# Mutating a minibinder against a bacterial peptidase C39 domain-containing protein

Target sequence: MLEPVVQEEATGCGIASVANILGKTYSEMKAVANAMGIHAPDKSLWSDTQYVRRMLSSAGVKTSADETPFESWEALPNLALLSIKHHQEEGKDYWHWVVFKRVGGQPFVLDSASYLPSNIRQDFDAMQPKWFIEVENA

Starting binder sequence: GEMTLEEFEEAEKEIFEKYRAEAKEIIRRGGSAEEIDELDRREKREMRRAYEKASDEVIRELNQ

Computed backbone of the complex, before any changes:
């Protein structure tokens, strides 16, 4: 049913999140991203929200134009990119990308971090998203 | 120093595996989410430094 992507690069959560949305493996999505000049280790992307939109757009998947502040899990759209684990370093904001998805009305978070015991999460209270990007169903 | 793309990709894999192993050990011993968050930030800093070296080398080779 759900087959979550596990990231294969240290800073690959954006690529992995798009792979989850598009139904690609990590390596397939990495190849697409790299061909567009998007590389997980590129630090300029770690404080940027546009490259995930570019990858989705290249596959014909539309997203909301702006990030929407997170208010509650119940108010989320059925498919969204979420930002969690916010922190600052040298005055810049950084985060971890995950995917929120409802399947049959049930909410799940697909979290690609390679060390997790499960990459399908429902421990909502342990995650504190700051904002989300609505993803239109492809 | 100078890195080829192949050398960068090897370094990237080594950094990834090192920090993955450390994170799994923290989880195994019941460590805190704060420990994992700090480890992730350290990993990002190490990856950033490696990429900056490779990015300079790749750009230089492309301009030849």
């Amino acid at each position: 049913m759900l087959e979550p992507v596990v990231q294969e690069e240290a800073t690959g959560c954006g690529i992995a999140s798009v792979a989850n949305i598009l139904g690609k493996t990590y390596s397939e999505m990495k190849a697409v991203a790299n061909a567009m000049g998007i590389h997980a280790p590129d630090k300029s992307l770690w404080s940027d929200t546009q490259y995930v939109r570019r990858m989705l757009s290249s596959a014909g998947v539309k997203t909301s134009a702006d990030e929407t502040p997170f208010e509650s899990w119940e108010a989320l759209p059925n498919l969204a990119l979420l930002s969690i684990k916010h922190h600052q370093e040298e005055g810049k904001d950084y985060w971890h990308w995950v995917v929120f998805k409802r399947v049959g009305g049930q909410p799940f978070v697909l979290d690609s971090a390679s060390y997790l015991p499960s990459n399908i999460r429902q421990d909502f209270d342990a995650m504190q998203p700051k904002w989300f990007i609505e993803v239109e169903n492809a | 120093g100078e890195m080829t793309l192949e050398e960068f990709e090897e370094a990237e894999k080594e950094i990834f595996e090192k920090y993955r192993a450390e994170a799994k050990e923290i989880i195994r011993r019941g460590g805190s989410a704060e420990e994992i968050d700090e480890l992730d930030r350290r990993e990002k800093r190490e990856m950033r430094r490696a990429y900056e070296k490779a990015s300079d080398e790749v750009i230089r080779e492309l301009n030849q």

All structures and changes in binding were predicted computationally, and none was confirmed by measurement.

## M47→A

With M47→A, the binder was predicted to hold the target more loosely than the starting sequence, which remained the working design, the best so far and the basis for the next variant. In the binder's second helix, M47 had rested against target P41 and W46. The alanine variant could not be placed reliably, but its short side chain probably left this hydrophobic space unfilled.

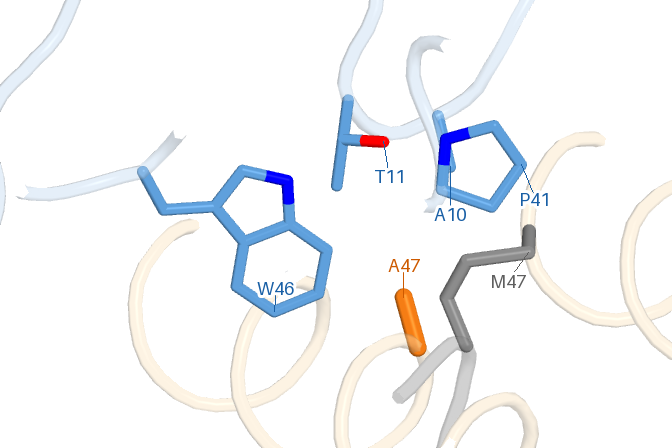
M47→A near target A10, T11, P41 and W46, with the old side chain gray, the new one orange and target residues blue. Here and below, any dashes link polar atoms that lie close in one sampled model; the text counts only contacts that most of the models share.

## F16→I

Carrying F16→I, the binder was impaired in predicted binding, and the mutation was dropped. F16, in the first helix, had lain against target E8, E9, A10 and S114. No dependable bound structure emerged with isoleucine, which is also hydrophobic but may be a poor substitute for a broad, flat ring.

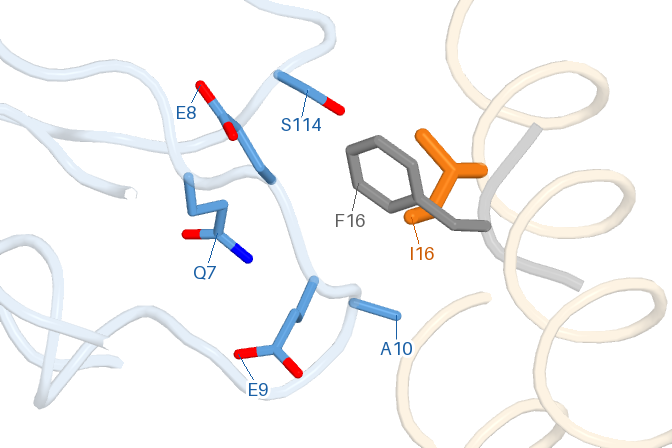
F16→I near target E8, E9, A10 and S114.

## I36→F

As a result of I36→F, predicted affinity was lost, so isoleucine stayed. Binder I36, in the second helix, had packed against target Y115 alongside binder A23, K24 and I27. The variant's placement was uncertain, although a larger ring could plausibly have crowded this cluster.

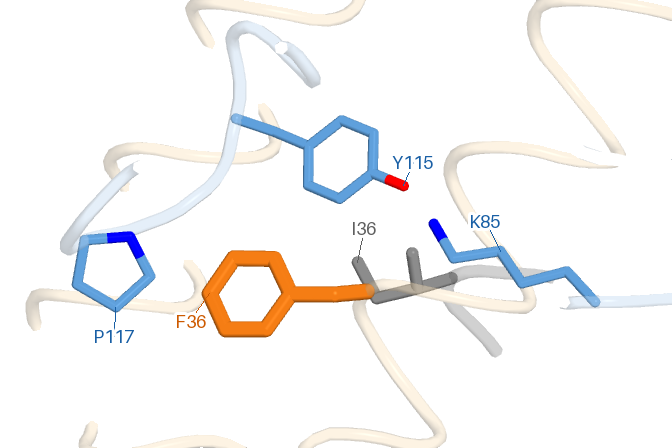
I36→F near target K85, Y115 and P117.

## D40→S, K44→E and E52→N

The variant combining D40→S, K44→E and E52→N had diminished predicted affinity and was set aside. Along the second helix, binder D40 had formed a salt bridge with target K85 and a hydrogen bond to Y115. Binder K44 had touched target W46 and bonded to the W95 backbone, while binder E52 had paired with target K43. Removing these charge pairs may have been costly, but the variant had no reliable binding arrangement, and no mutation could be blamed individually.

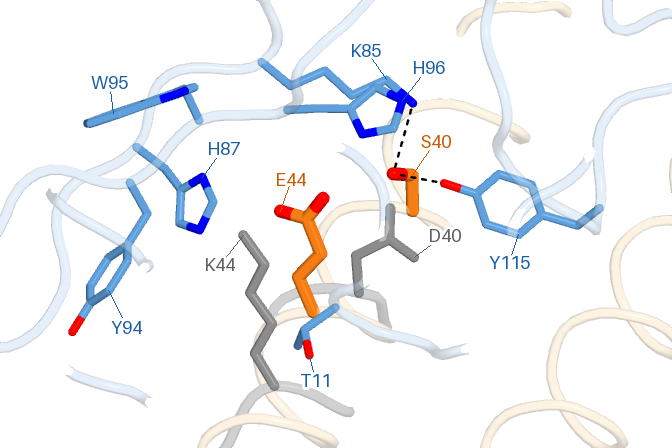
K44→E and D40→S near target K85, Y94, W95 and Y115.

## N63→K

Once N63→K was introduced, the binder was predicted to bind far more tightly, and this variant became the working design. In the third helix, N63 had made no lasting contact, whereas lysine grazed target G37, H39 and D42. Binder M47 also gained contact with target A10, and binder Y51 hydrogen-bonded to target D42. A positive charge near that aspartate may have helped, though such light contact did not fully explain so large a gain.

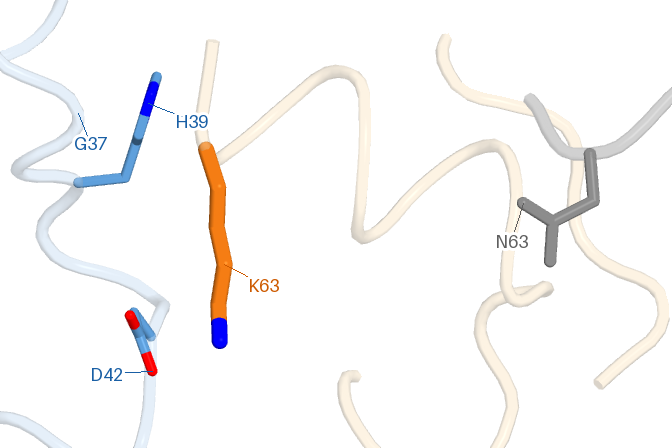
N63→K near target G37, H39 and D42, with the old binder laid onto the new pose.

## K13→R, L39→A and R48→M

Carrying K13→R, L39→A and R48→M, the binder improved in predicted binding, and all three were carried forward. Binder positions 13 and 39 had no steady target contact before or after. In the second helix, R48 had touched target K43 and W46 and paired with E89; methionine instead lay against W46 and Y94, aromatic rings well suited to a flexible, nonpolar chain.

Elsewhere, binder E12 gained a hydrogen bond to the target's A10 backbone and binder K44 reached target Y94, while binder Y51 lost its bond to target D42. The gain could not be assigned to any one mutation.

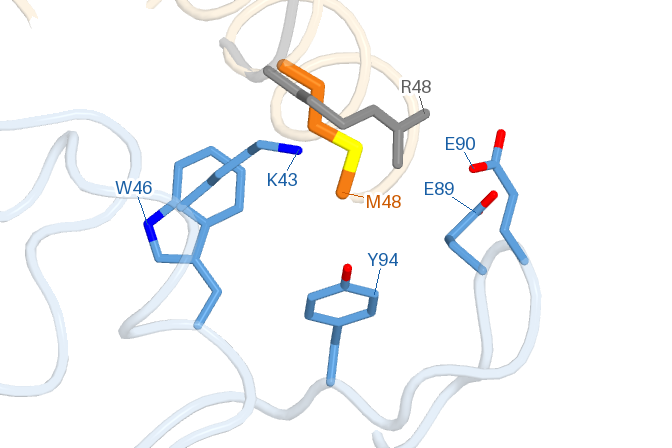
R48→M near target K43, W46, E89 and Y94.

## S32→T

With S32→T, predicted affinity was essentially neither gained nor lost, and serine was kept. Neither residue made steady target contact from this binder loop, so the extra methyl group presumably had little to act on.

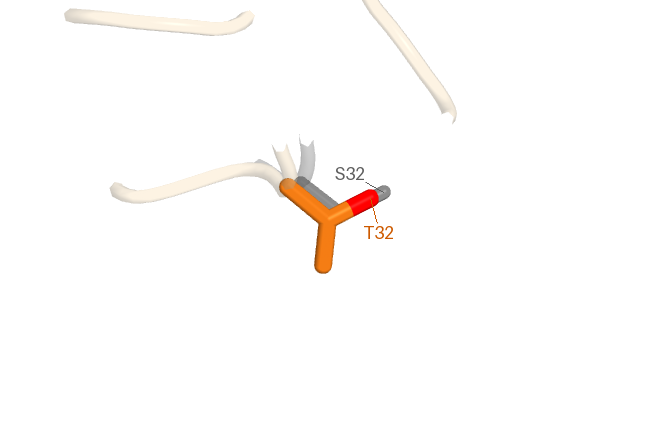
S32→T, with no target residue close enough to be drawn.

## E12→A, K44→Y and K63→N

Together, E12→A, K44→Y and K63→N diminished predicted affinity and were not adopted. Alanine at binder position 12 gave up contact with target E9 and the bond to the A10 backbone. Tyrosine at binder position 44 kept target W46 but lost Y94. In the working design, binder K63 now formed a salt bridge with target D42 and a hydrogen bond to S44, whereas asparagine only brushed G37, H39 and D42. The decline fitted the earlier benefit of lysine, although any of the mutations could have contributed.

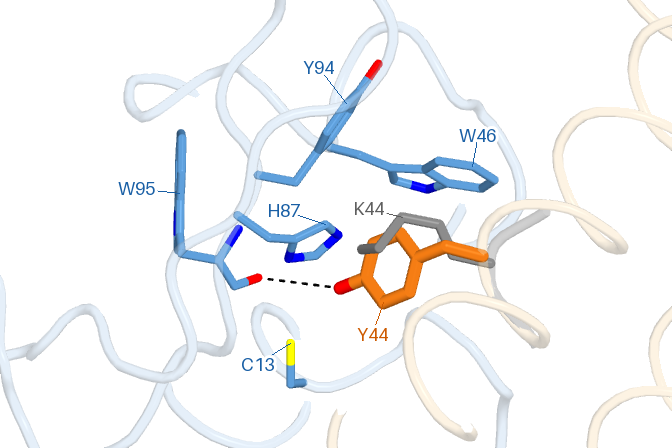
K44→Y near target W46, H87 and Y94.

## E43→W

With E43→W in place, the binder was expected to bind far more loosely, so glutamate stayed. E43, in the second helix, had touched target A10, and tryptophan reached T11 as well. However, binder E12 lost its contacts with target E9 and A10, and binder D40 lost its hydrogen bond to target Y115. The bulky ring may have pushed its neighbors out of position.

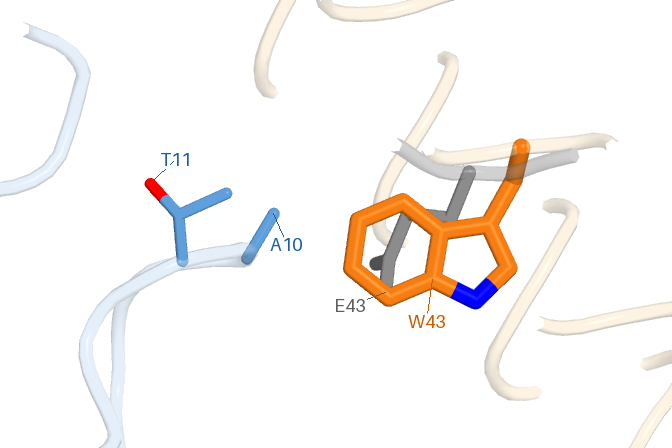
E43→W near target A10 and T11.

## K44→L

Carrying K44→L, the binder improved in predicted binding and became the working design. Like lysine, leucine lay against target W46 and Y94, but it offered a compact hydrophobic surface and probably avoided the cost of partly burying a charge between aromatic rings. Binder M47 also gained contact with target T11, and binder L62 with target D42.

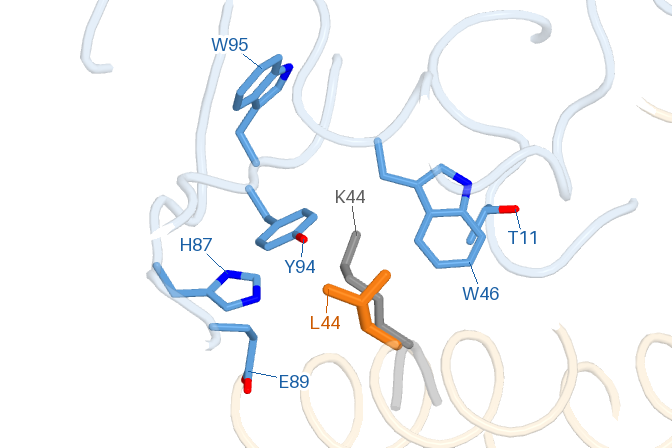
K44→L near target W46, H87 and Y94.

## F16→E

As a result of F16→E, much predicted affinity was lost, and phenylalanine was retained. Glutamate touched only target A10, giving up E8, E9 and S114, and binder E12 lost its bond to the A10 backbone. The mutation removed the ring and put a negative charge near the target's acidic E8 and E9, and both changes were probably unfavorable.

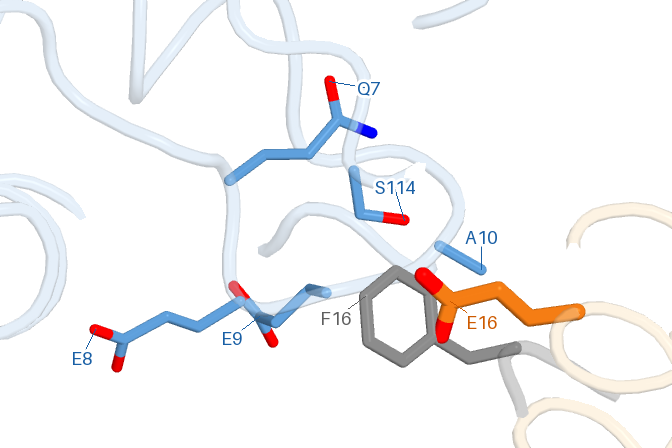
F16→E near target E8, E9, A10 and S114.

## E12→Q, F16→Y and E43→D

Predicted affinity was greatly diminished by E12→Q, F16→Y and E43→D, and the working design stood. Binder Q12 touched target P41 in place of E9 and A10. Binder Y16 kept target A10 and hydrogen-bonded to S114 but left E8 and E9, while the shorter binder D43 no longer reached A10. Hydrogen bonds from binder R20 to target S114 and from binder D40 to target Y115 also disappeared. These conservative mutations seemed jointly to loosen the fit around the target's E8–A10 loop.

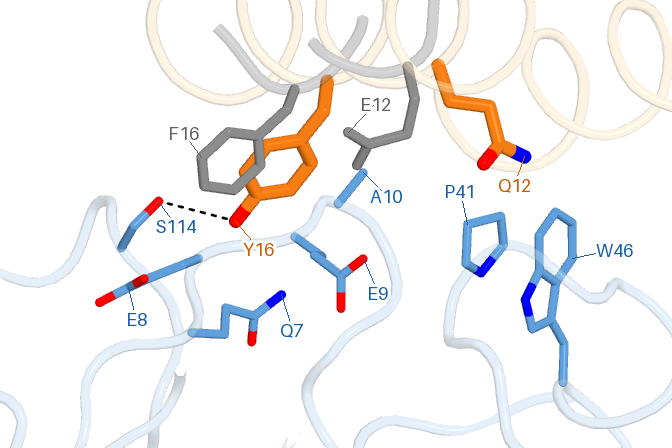
F16→Y and E12→Q near target E8, E9, A10, P41 and S114.

## R45→Y, Y51→E and L62→T

Once R45→Y, Y51→E and L62→T were introduced, the binder was predicted to bind far more loosely, and none was kept. Binder R45 had formed a salt bridge with target E89, but tyrosine made no stable contact. Binder Y51 had packed against target D42 and K43; glutamate paired with K43 but brought a like charge close to D42. Binder L62 had covered target H39, P41 and D42, whereas threonine only skimmed H39. Lost packing and poorer charge matching were both plausible causes.

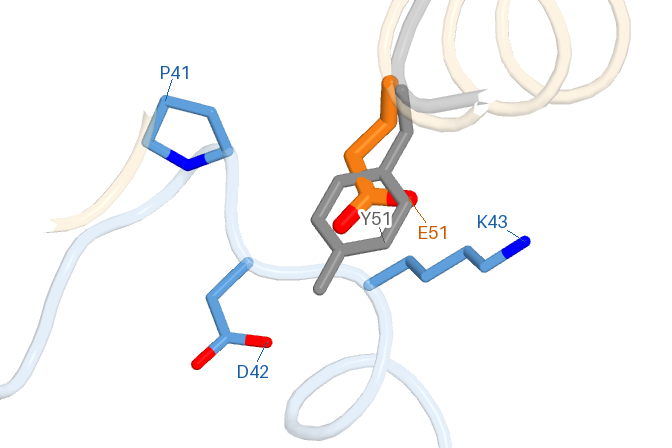
Y51→E near target P41, D42 and K43.

## R41→N

Carrying R41→N, the binder was about unchanged in predicted binding, and arginine stayed. From the second helix, both residues touched target H87, and asparagine added a hydrogen bond to it. That bond may merely have replaced one to water, bringing little net benefit.

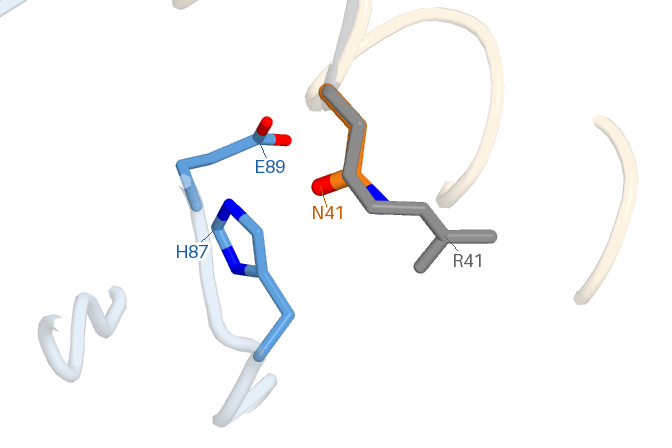
R41→N near target H87 and E89.

## M48→R

With M48→R, predicted affinity was neither appreciably gained nor lost, so methionine remained. Binder M48 had packed against target W46, E89 and Y94, while arginine hydrogen-bonded to Y94 instead. The two kinds of contact appeared roughly equivalent once leucine occupied binder position 44, a further reason not to credit R48→M alone for the earlier gain.

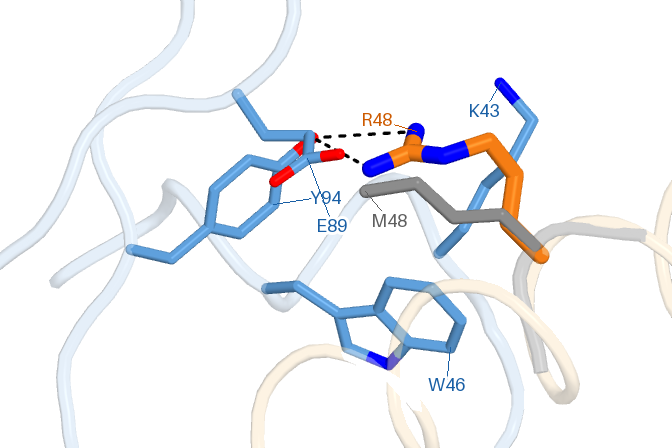
M48→R near target W46, E89 and Y94.

## F16→Y

On its own, F16→Y diminished predicted affinity and was discarded. Tyrosine kept the packing on target E8, E9 and A10 and added hydrogen bonds to S114 and the Q7 backbone. Yet binder E12 and R20 lost their bonds to the backbones of target A10 and S114, respectively. Accommodating the hydroxyl may have disturbed the first helix. Since isoleucine and glutamate had also fared worse, the site appeared to favor an unsubstituted aromatic ring.

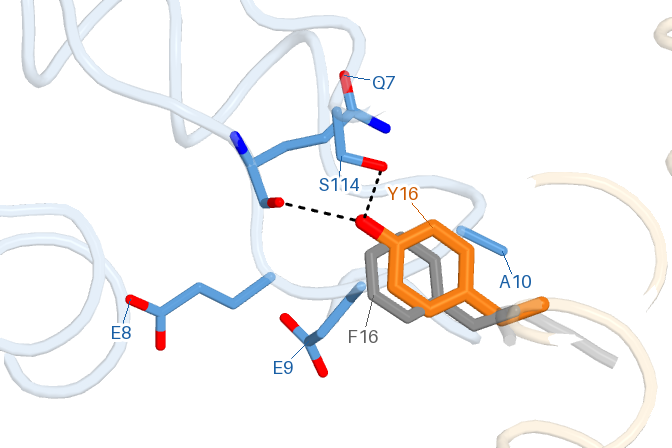
F16→Y near target Q7, E8, E9, A10 and S114.

## L44→F, E52→A and L62→Y

With L44→F, E52→A and L62→Y, the binder was expected to bind more loosely, and the working design was unchanged. Binder F44 added target H87 and E89 to leucine's partners, alanine removed binder E52's faint contact with target K43, and binder Y62 touched the same residues as leucine. Meanwhile, binder M47 lost target T11, binder M48 lost target Y94, and binder E61 lost its backbone bond to target H39. The larger rings may have displaced their neighbors, though neither was tested alone.

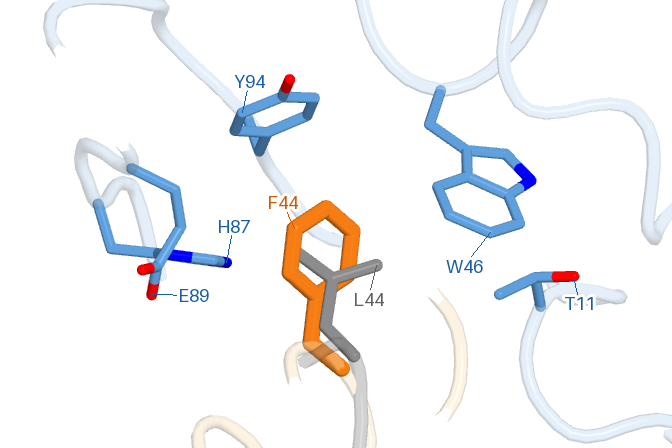
L44→F near target W46, H87, E89 and Y94.

## R20→K

Carrying R20→K, the binder showed about the same predicted binding, and arginine was retained. From the first helix, lysine still packed against target S114 but lacked arginine's hydrogen bond to its backbone, suggesting that this bond contributed little by itself.

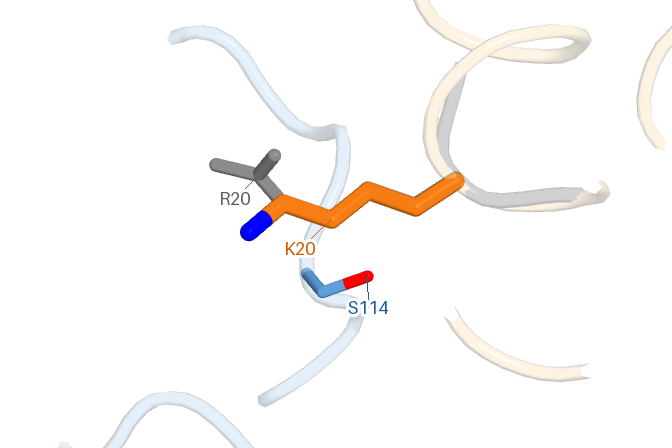
R20→K near target S114.

## The final design and the target's preferences

The best design carried K13→R, L39→A, K44→L, R48→M and N63→K. It was predicted to bind far better than the starting sequence, with a confidently modelled interface.

Final binder sequence: GEMTLEEFEEAEREIFEKYRAEAKEIIRRGGSAEEIDEADRRELREMMRAYEKASDEVIRELKQ

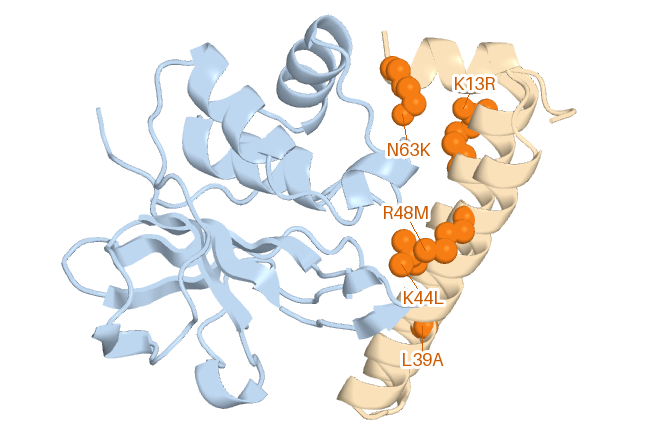
The final complex, with the target pale blue, the binder pale orange and side chains that differ from the start as orange spheres.

The predictions favored well-fitted hydrophobic side chains at the center of the interface: binder F16 against target E8–A10 and S114, binder L44 against target W46 and Y94, binder M47 against target P41 and W46, and binder I36 against target Y115. At the edge, they favored lysine at binder position 63, near target D42 and S44.

With less certainty, because these residues were changed only in combination, they favored keeping binder E12 beside target A10, binder D40 and R45 paired with target K85 and E89, and binder Y51 and L62 packed around target D42. Binder positions 20, 32, 41 and 48 tolerated the alternatives tried.

The predictions disfavored shortening binder M47, replacing F16, placing large rings at positions 36 or 43, and probably adding negative charge beside the target's acidic residues. New contacts were of little predicted value when neighboring ones were lost.